Biochemist: The target is a NIPSNAP domain-containing protein from Bacilli: MFYRRKFYIVKNEFVEVFNAHFNENNLPNQIKHGARLLGRWMIPNDETTTEIFAIWEYDSYEKYKEIEANVRGDQEHVSKVNAWYDEHGGRDYVIKNYLLEVRSEQIETTLKRG

The starting nanobody, numbered sequentially, is: DVQLVESGGGLVQPGGSLRLSCAASGFTFSLYDMGWFRQAPGKEREFIGAIFGKGGIKYYAVSEKGRFTISRDNSKNTLYLQMNSLRPEDTAVYYCAAEVWTKTGGSNILTMYWGQGTLVTVSS

A model of the two together, with the target as the first chain:
């Protein structure tokens, strides 16, 4: 098993838009290519920002790499994501003003049962 | 230390060809995915394509299909971009990139590393 945590700090005014993008665009494409989402959560970070994170499960590191390549090579999805960024001022604008931190972290389960 | 150094940029005529190289060090080259990006003046950085560390699977941006080829030589720790049928709109700074799992603050974090870029100018 390979586990990764995707982590964000997002401006409060963008949280609803960002979560809708995930549910409508990113999640369906990840599932299409065989990724498994264990959960996605948010919690207040400070007065102006929200922490959002998701935990993804893969059968192996090699399977994770295969799925990521298929996701990144999906041109219909890439076009939808690019259009979404353009709707909100462009990729650089969104990243600078709304997505204040983005990280992908390798994590390990403490559970013994598979 | 992870280091990526691009070379092979320069001036080329429309319709011409150019091969870019990226020398990599500071990580086990054969294990990690590598990619090419470019940035034209006044534009956002644009993805060109990438190649897997293992298996050599490649994927490209739609706009670059058929003209550009990514390859790697694991024995030389070098990534390549072969560009054919070059057009003036291909004029940009070209960047090599790698995604490497790096320990930062005690966590193993997927980190993007960039080279400093090499300029390609397509002009008659």
């Amino acid at each position: 098993m390979f586990y990764r945590r995707k982590f964000y700090i997002v401006k409060n005014e963008f949280v609803e838009v960002f979560n809708a993008h995930f549910n409508e665009n990113n999640l369906p494409n990840q599932i299409k290519h065989g990724a498994r989402l264990l959960g996605r959560w948010m919690i207040p970070n400070d007065e102006t920002t929200t922490e959002i994170f998701a935990i993804w499960e893969y059968d192996s590191y090699e399977k994770y790499k295969e799925i990521e390549a298929n996701v990144r090579g999906d041109q219909e999805h890439v076009s939808k994501v690019n259009a979404w960024y353009d709707e909100h001022g462009g990729r650089d604008y969104v990243i600078k003003n709304y997505l204040l931190e983005v990280r992908s972290e390798q994590i390990e389960t403490t559970l013994k049962r598979g | 230390d992870v280091q990526l150094v691009e070379s092979g940029g320069g001036l080329v005529q429309p319709g011409g060809s150019l091969r870019l190289s990226c020398a990599a060090s500071g990580f086990t080259f054969s294990l990690y995915d590598m990619g090419w990006f470019r940035q034209a003046p006044g534009k956002e950085r644009e993805f060109i394509g990438a190649i897997f560390g293992k298996g050599g699977i490649k994927y490209y941006a739609v706009s670059e299909k058929g003209r550009f080829t990514i390859s790697r030589d694991n024995s030389k720790n070098t990534l390549y971009l072969q560009m054919n049928s070059l057009r003036p709109e291909d004029t940009a700074v070209y960047y090599c990139a790698a995604e490497v799992w790096t320990k930062t603050g005690g966590s193993n974090i997927l980190t993007m590393y960039w080279g400093q870029g090499t300029l390609v100018t397509v002009s008659s």

Structural biologist: All structures and binding changes here are computed predictions, not laboratory measurements.

Biochemist: The binder's Asp33, in CDR1, forms a salt bridge with target Lys65. Is Asp33Tyr predicted to bind more poorly than the start?

Structural biologist: Yes, far more poorly. No reliable pose emerges, probably because a bulky neutral ring cannot replace the charge pair.

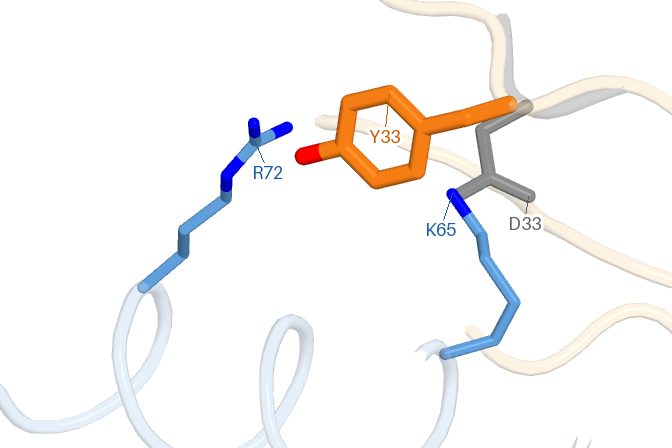
Asp33Tyr overlaid on the earlier pose, with the old side chain gray, the new one orange, and target Lys65 and Arg72 blue. Each close-up shows one of several predicted models, with close polar atoms joined by dashes; the description keeps to bonds found in a majority of the models.

Biochemist: Ile109 in CDR3 grazes target Arg103, Ser104 and Glu105. Is Ile109Thr expected to enhance affinity, reduce it or leave it alone?

Structural biologist: It is expected to reduce it. The binder's placement becomes uncertain; a nonpolar side chain may suit this spot beside the target strand better than a hydroxyl.

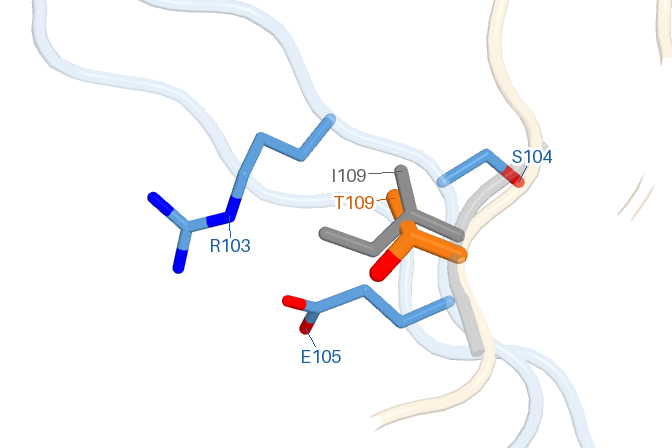
Ile109Thr beside target Arg103, Ser104 and Glu105.

Biochemist: Phe52 in CDR2 rests against target Ala69. True or false: Phe52Gly costs some binding.

Structural biologist: False; predicted binding is about the same. Gly52 makes no lasting contact, and binder Asp33 and Lys54 lose their salt bridges, but binder Tyr59 gains a possibly compensating hydrogen bond to target Ala69's backbone. The start remains the best design so far.

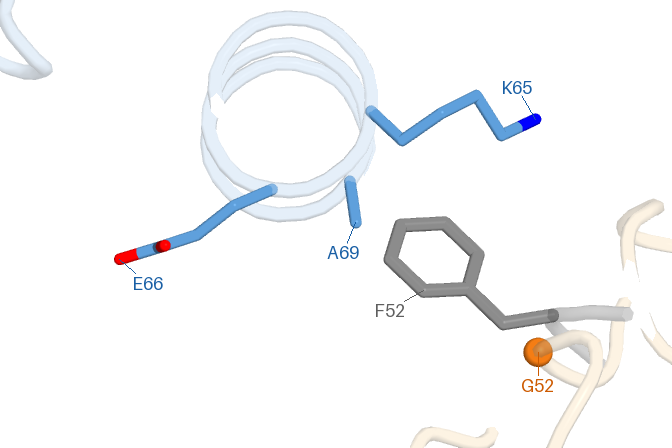
Phe52Gly beside target Lys65, Glu66 and Ala69.

Biochemist: Gly55 in CDR2 has no stable contact, while Asn108 in CDR3 hydrogen-bonds to target Gln106 through both backbone and side chain. Is Gly55Asn with Asn108Ser an upgrade or a downgrade?

Structural biologist: A large predicted downgrade, with no dependable pose. Serine may be too short for the side-chain bond, but this variant cannot separate the edits.

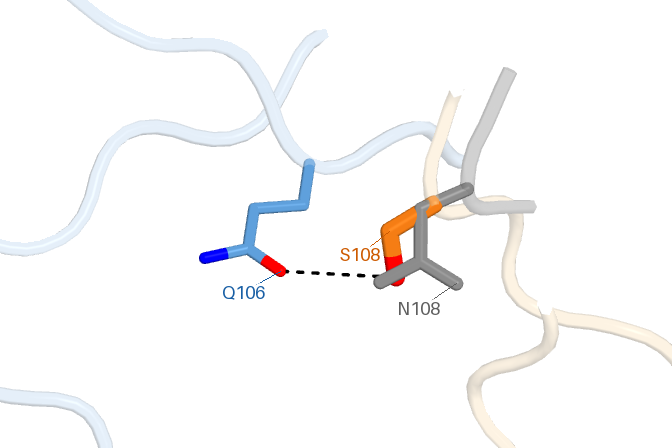
Asn108Ser beside target Gln106.

Biochemist: Leu110 in CDR3 lies against target Ser104, and their backbones share a hydrogen bond. Is Leu110Trp a poorer binder?

Structural biologist: Yes, much poorer in the prediction. The pose is unresolved; the large indole may crowd the site and prevent the backbones from pairing.

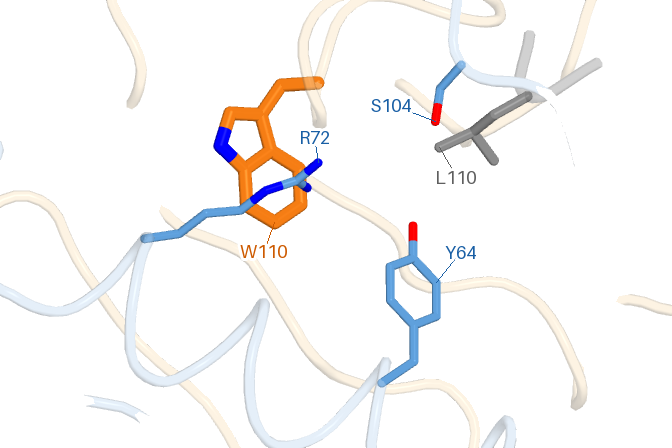
Leu110Trp overlaid on the earlier pose, with target Tyr64, Arg72 and Ser104.

Biochemist: Ile57 in CDR2 has no consistent target contact. How would you categorise Ile57Lys?

Structural biologist: As affinity-enhancing in the prediction, so it is carried forward. Lys57 forms a salt bridge with target Glu66, suggesting that positive charge suits this acidic part of the helix. The pose shifts: binder Asp33 and Phe37 settle against target Lys65 and Arg72, respectively, and binder Phe52 leaves target Ala69. Framework Glu44 moves from target Asp92 to Asn82, perhaps relieving charge repulsion.

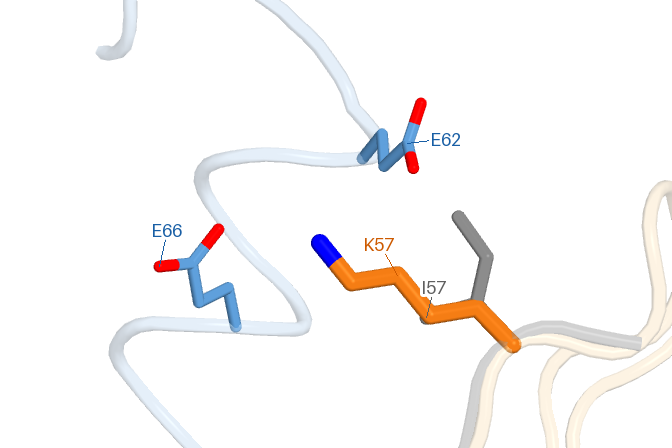
Ile57Lys with target Glu62 and Glu66, the old binder overlaid on the new pose.

Biochemist: Binder Gly55 still lacks a steady partner. True or false: Gly55Asn alone costs binding relative to the best design so far.

Structural biologist: False; it gains predicted binding and is kept. Asn55 only brushes target Glu62, which binder Phe52 no longer touches. Binder Asp33 gains a hydrogen bond to target Tyr61, and binder Trp101 gains packing against target Arg4 and Tyr64, so the benefit may be indirect. This casts suspicion on Asn108Ser in the earlier pair, although the background differs.

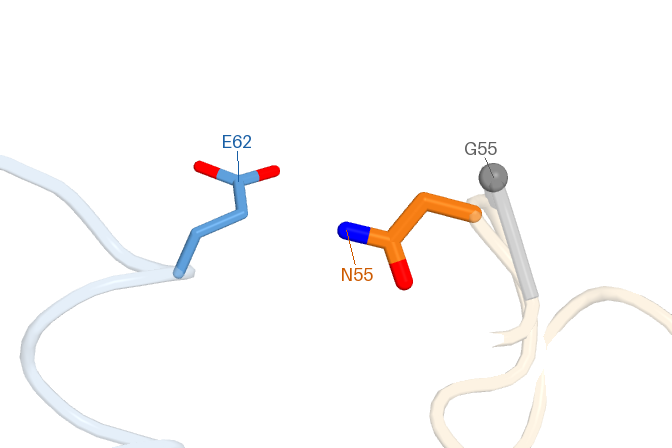
Gly55Asn beside target Glu62.

Biochemist: Tyr59 in CDR2 leans on target Glu66 and Ala69. Trp101 in CDR3 nestles among target Phe2, Arg4, Tyr61, Tyr64, Ser104, Glu105 and Gln106, hydrogen-bonding to Tyr61. Is Tyr59Asn with Trp101Asn an upgrade or a downgrade?

Structural biologist: A steep computed downgrade, leaving no credible pose. Small polar amides probably cannot replace so much aromatic surface, though neither edit is isolated.

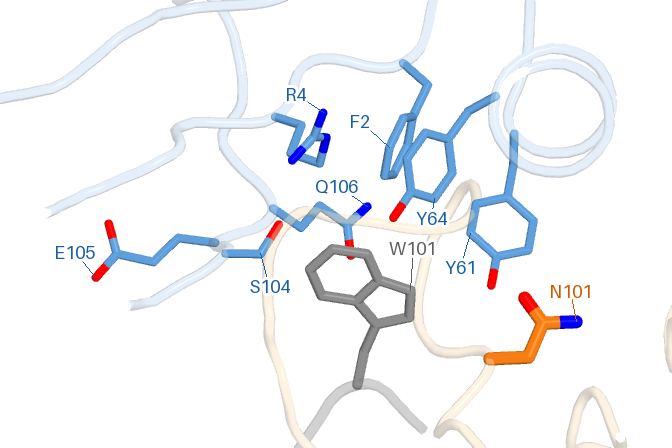
Trp101Asn overlaid on the earlier pose, among target Phe2, Arg4, Tyr61, Tyr64 and Ser104 to Gln106.

Biochemist: Binder Asp33 now hydrogen-bonds to target Tyr61 and sits against target Lys65 in a salt bridge. Is Asp33Glu a poorer binder?

Structural biologist: Yes, it is predicted to be far poorer. Glu33 keeps the Lys65 contacts but lacks the hydrogen bond, and binder Phe37, Trp101 and Asn108 lose packing against target Arg72, Arg4 and Gln106, respectively. The charge is unchanged, so the extra length probably disturbs the fit.

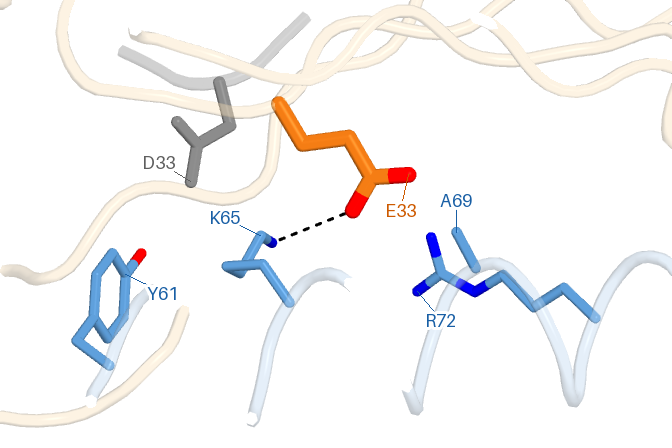
Asp33Glu with target Tyr61, Lys65, Ala69 and Arg72.

Biochemist: Glu99 in CDR3 forms salt bridges with target Lys65 and Arg72, while binder Asn108 touches and hydrogen-bonds to target Gln106. Categorise Glu99Arg with Asn108Met.

Structural biologist: Strongly affinity-reducing, as modelled. No trustworthy pose appears. Arginine would plausibly repel both positive partners, but the methionine may also contribute.

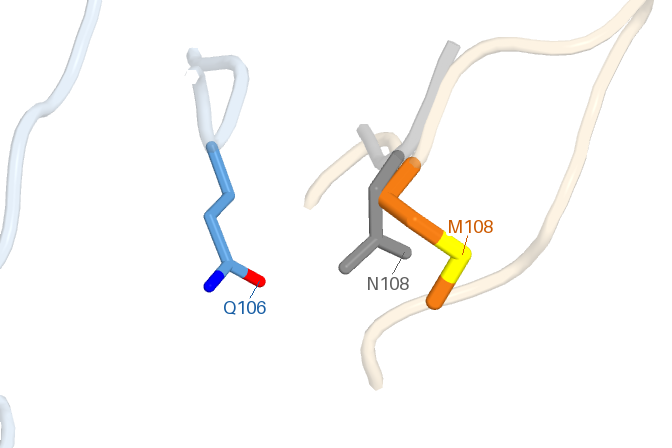
Asn108Met beside target Gln106.

Biochemist: Binder Asp33 holds target Tyr61 and Lys65, and binder Asn108 holds target Gln106. True or false: Asp33Glu with Asn108Leu costs binding.

Structural biologist: True; much predicted binding is lost, and the placement is uncertain. Asp33Glu alone is already very damaging, so this says little about leucine.

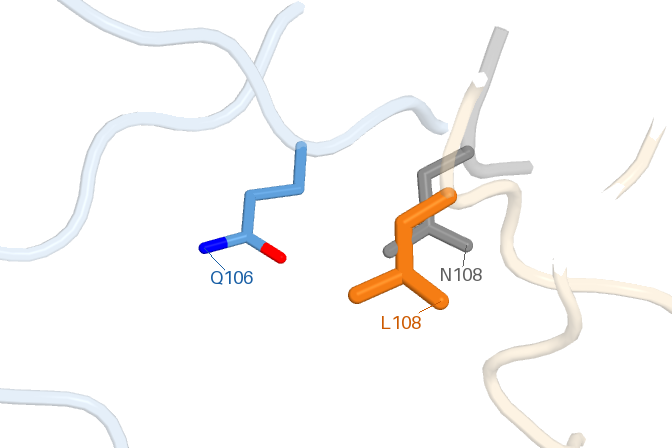
Asn108Leu beside target Gln106.

Biochemist: Binder Asp33 has those same partners, and binder Asn55 lightly touches target Glu62. Is Asp33Glu with Asn55Gly an upgrade or a downgrade?

Structural biologist: A major predicted downgrade, without a settled pose. It combines a harmful edit with the reversal of a helpful one, so both may contribute.

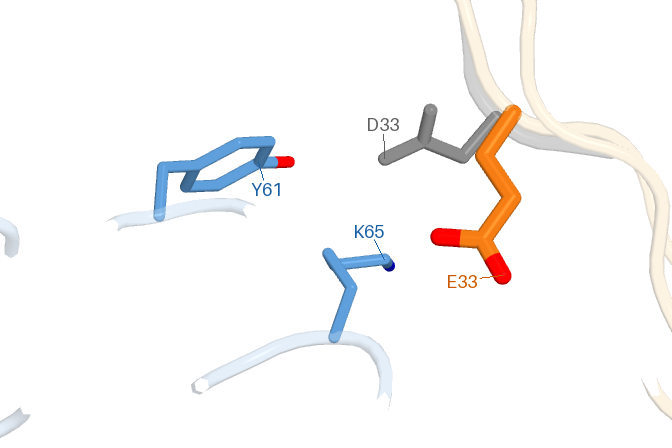
Asp33Glu overlaid on the earlier pose, with target Tyr61 and Lys65.

Biochemist: Binder Trp101 sits between the target's Tyr61 and Tyr64 and its strands. Is Trp101Glu a poorer binder?

Structural biologist: Yes, far poorer by computation. The binder cannot be placed reliably. A carboxylate probably fills this partly aromatic pocket badly and is costly to bury.

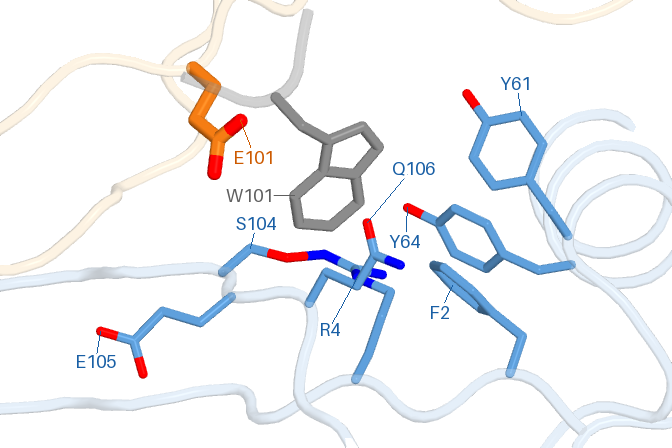
Trp101Glu among target Phe2, Arg4, Tyr61, Tyr64 and Ser104 to Gln106.

Biochemist: Binder Phe52 now lies against target Lys65 and Glu66, and binder Asn108 has its packing and two hydrogen bonds with target Gln106. Which category fits Phe52Leu with Asn108Pro?

Structural biologist: Affinity-enhancing, by prediction, and both edits join the best design so far. Leu52 touches Lys65, while Pro108 keeps the packing and backbone bond to Gln106 without the side-chain bond. Binder Tyr59 gains a hydrogen bond to target Glu62's backbone, and binder Phe37 leaves target Arg72. Proline may stiffen the loop, or leucine may fit the helix better; neither can be credited alone.

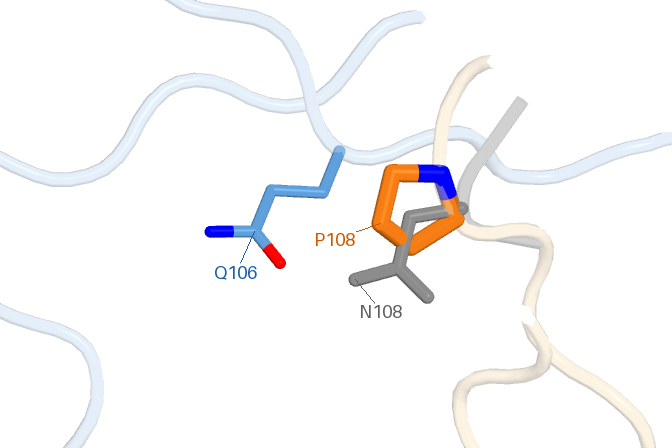
Asn108Pro beside target Gln106.

Biochemist: Binder Glu99 still bridges target Lys65 and Arg72. True or false: Glu99Thr costs binding.

Structural biologist: True; modelled binding falls sharply, and no convincing pose remains. Short, neutral threonine cannot make either salt bridge, which likely explains the loss.

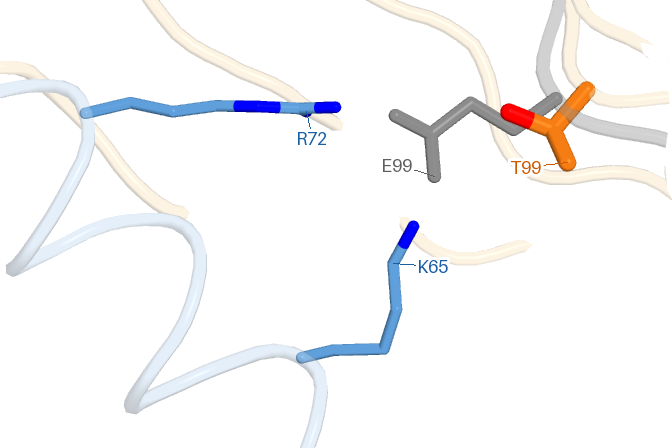
Glu99Thr overlaid on the earlier pose, with target Lys65 and Arg72.

Biochemist: Binder Ile109 now rests on target Arg103. Is Ile109Val an upgrade or a downgrade?

Structural biologist: Neither; it is a predicted sideways move, and isoleucine stays. Valine keeps the contact. Since similarly shaped threonine fares worse in the starting design, nonpolar character seems more important than length.

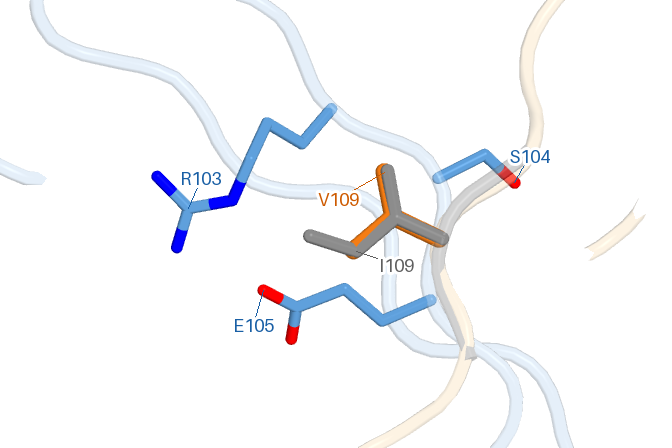
Ile109Val beside target Arg103, Ser104 and Glu105.

Biochemist: Binder Asn55 now hydrogen-bonds to target Glu62. Is Asn55Tyr a poorer binder than the best design so far?

Structural biologist: Yes, it is expected to be much poorer. Tyr55 finds no stable contact, and binder Tyr59 loses its bond to the Glu62 backbone. The ring probably cannot place its hydroxyl where the compact amide donates its hydrogen bond.

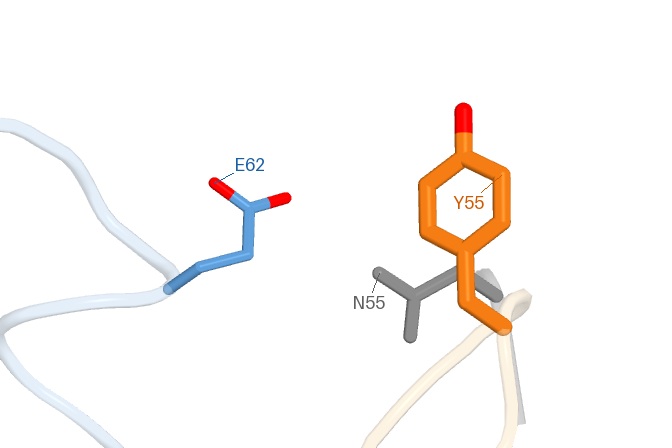
Asn55Tyr beside target Glu62.

Biochemist: Which design ranks highest overall?

Structural biologist: The one carrying Phe52Leu, Gly55Asn, Ile57Lys and Asn108Pro. It has a confidently modelled interface and is predicted to bind far better than the start: DVQLVESGGGLVQPGGSLRLSCAASGFTFSLYDMGWFRQAPGKEREFIGAILGKNGKKYYAVSEKGRFTISRDNSKNTLYLQMNSLRPEDTAVYYCAAEVWTKTGGSPILTMYWGQGTLVTVSS

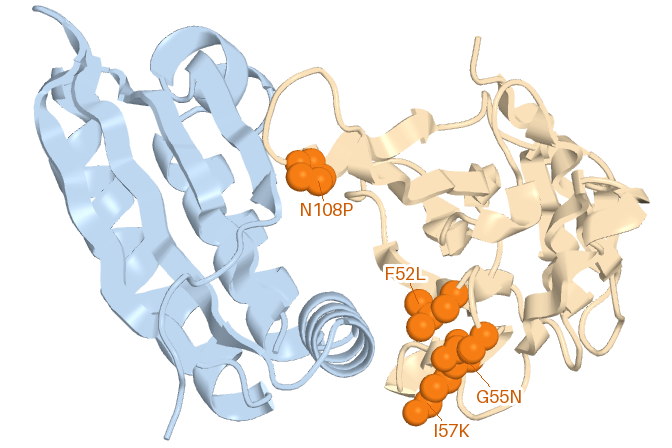
The final complex, with the target pale blue, the binder pale orange and side chains that differ from the start as orange spheres.

Biochemist: What does this target want from a binder?

Structural biologist: The predictions favor tryptophan at binder position 101, filling the pocket by target Phe2, Tyr61 and Tyr64. They also favor two acids: aspartate at 33 for target Tyr61 and Lys65, and glutamate at 99 for target Lys65 and Arg72.

Along the target strand, they favor backbone bonds from binder Pro108 and Leu110 to target Gln106 and Ser104, with isoleucine or valine at binder 109. Along the helix, the preferred binder sets Leu52 against target Lys65 and gathers Asn55, Lys57 and Tyr59 around target Glu62, with the lysine now packing there instead of bridging to target Glu66.

In the binder, they disfavor large rings at 33, 55 and 110, a longer acid at 33, threonine at 109, and losing either the negative charge at 99 or the tryptophan at 101.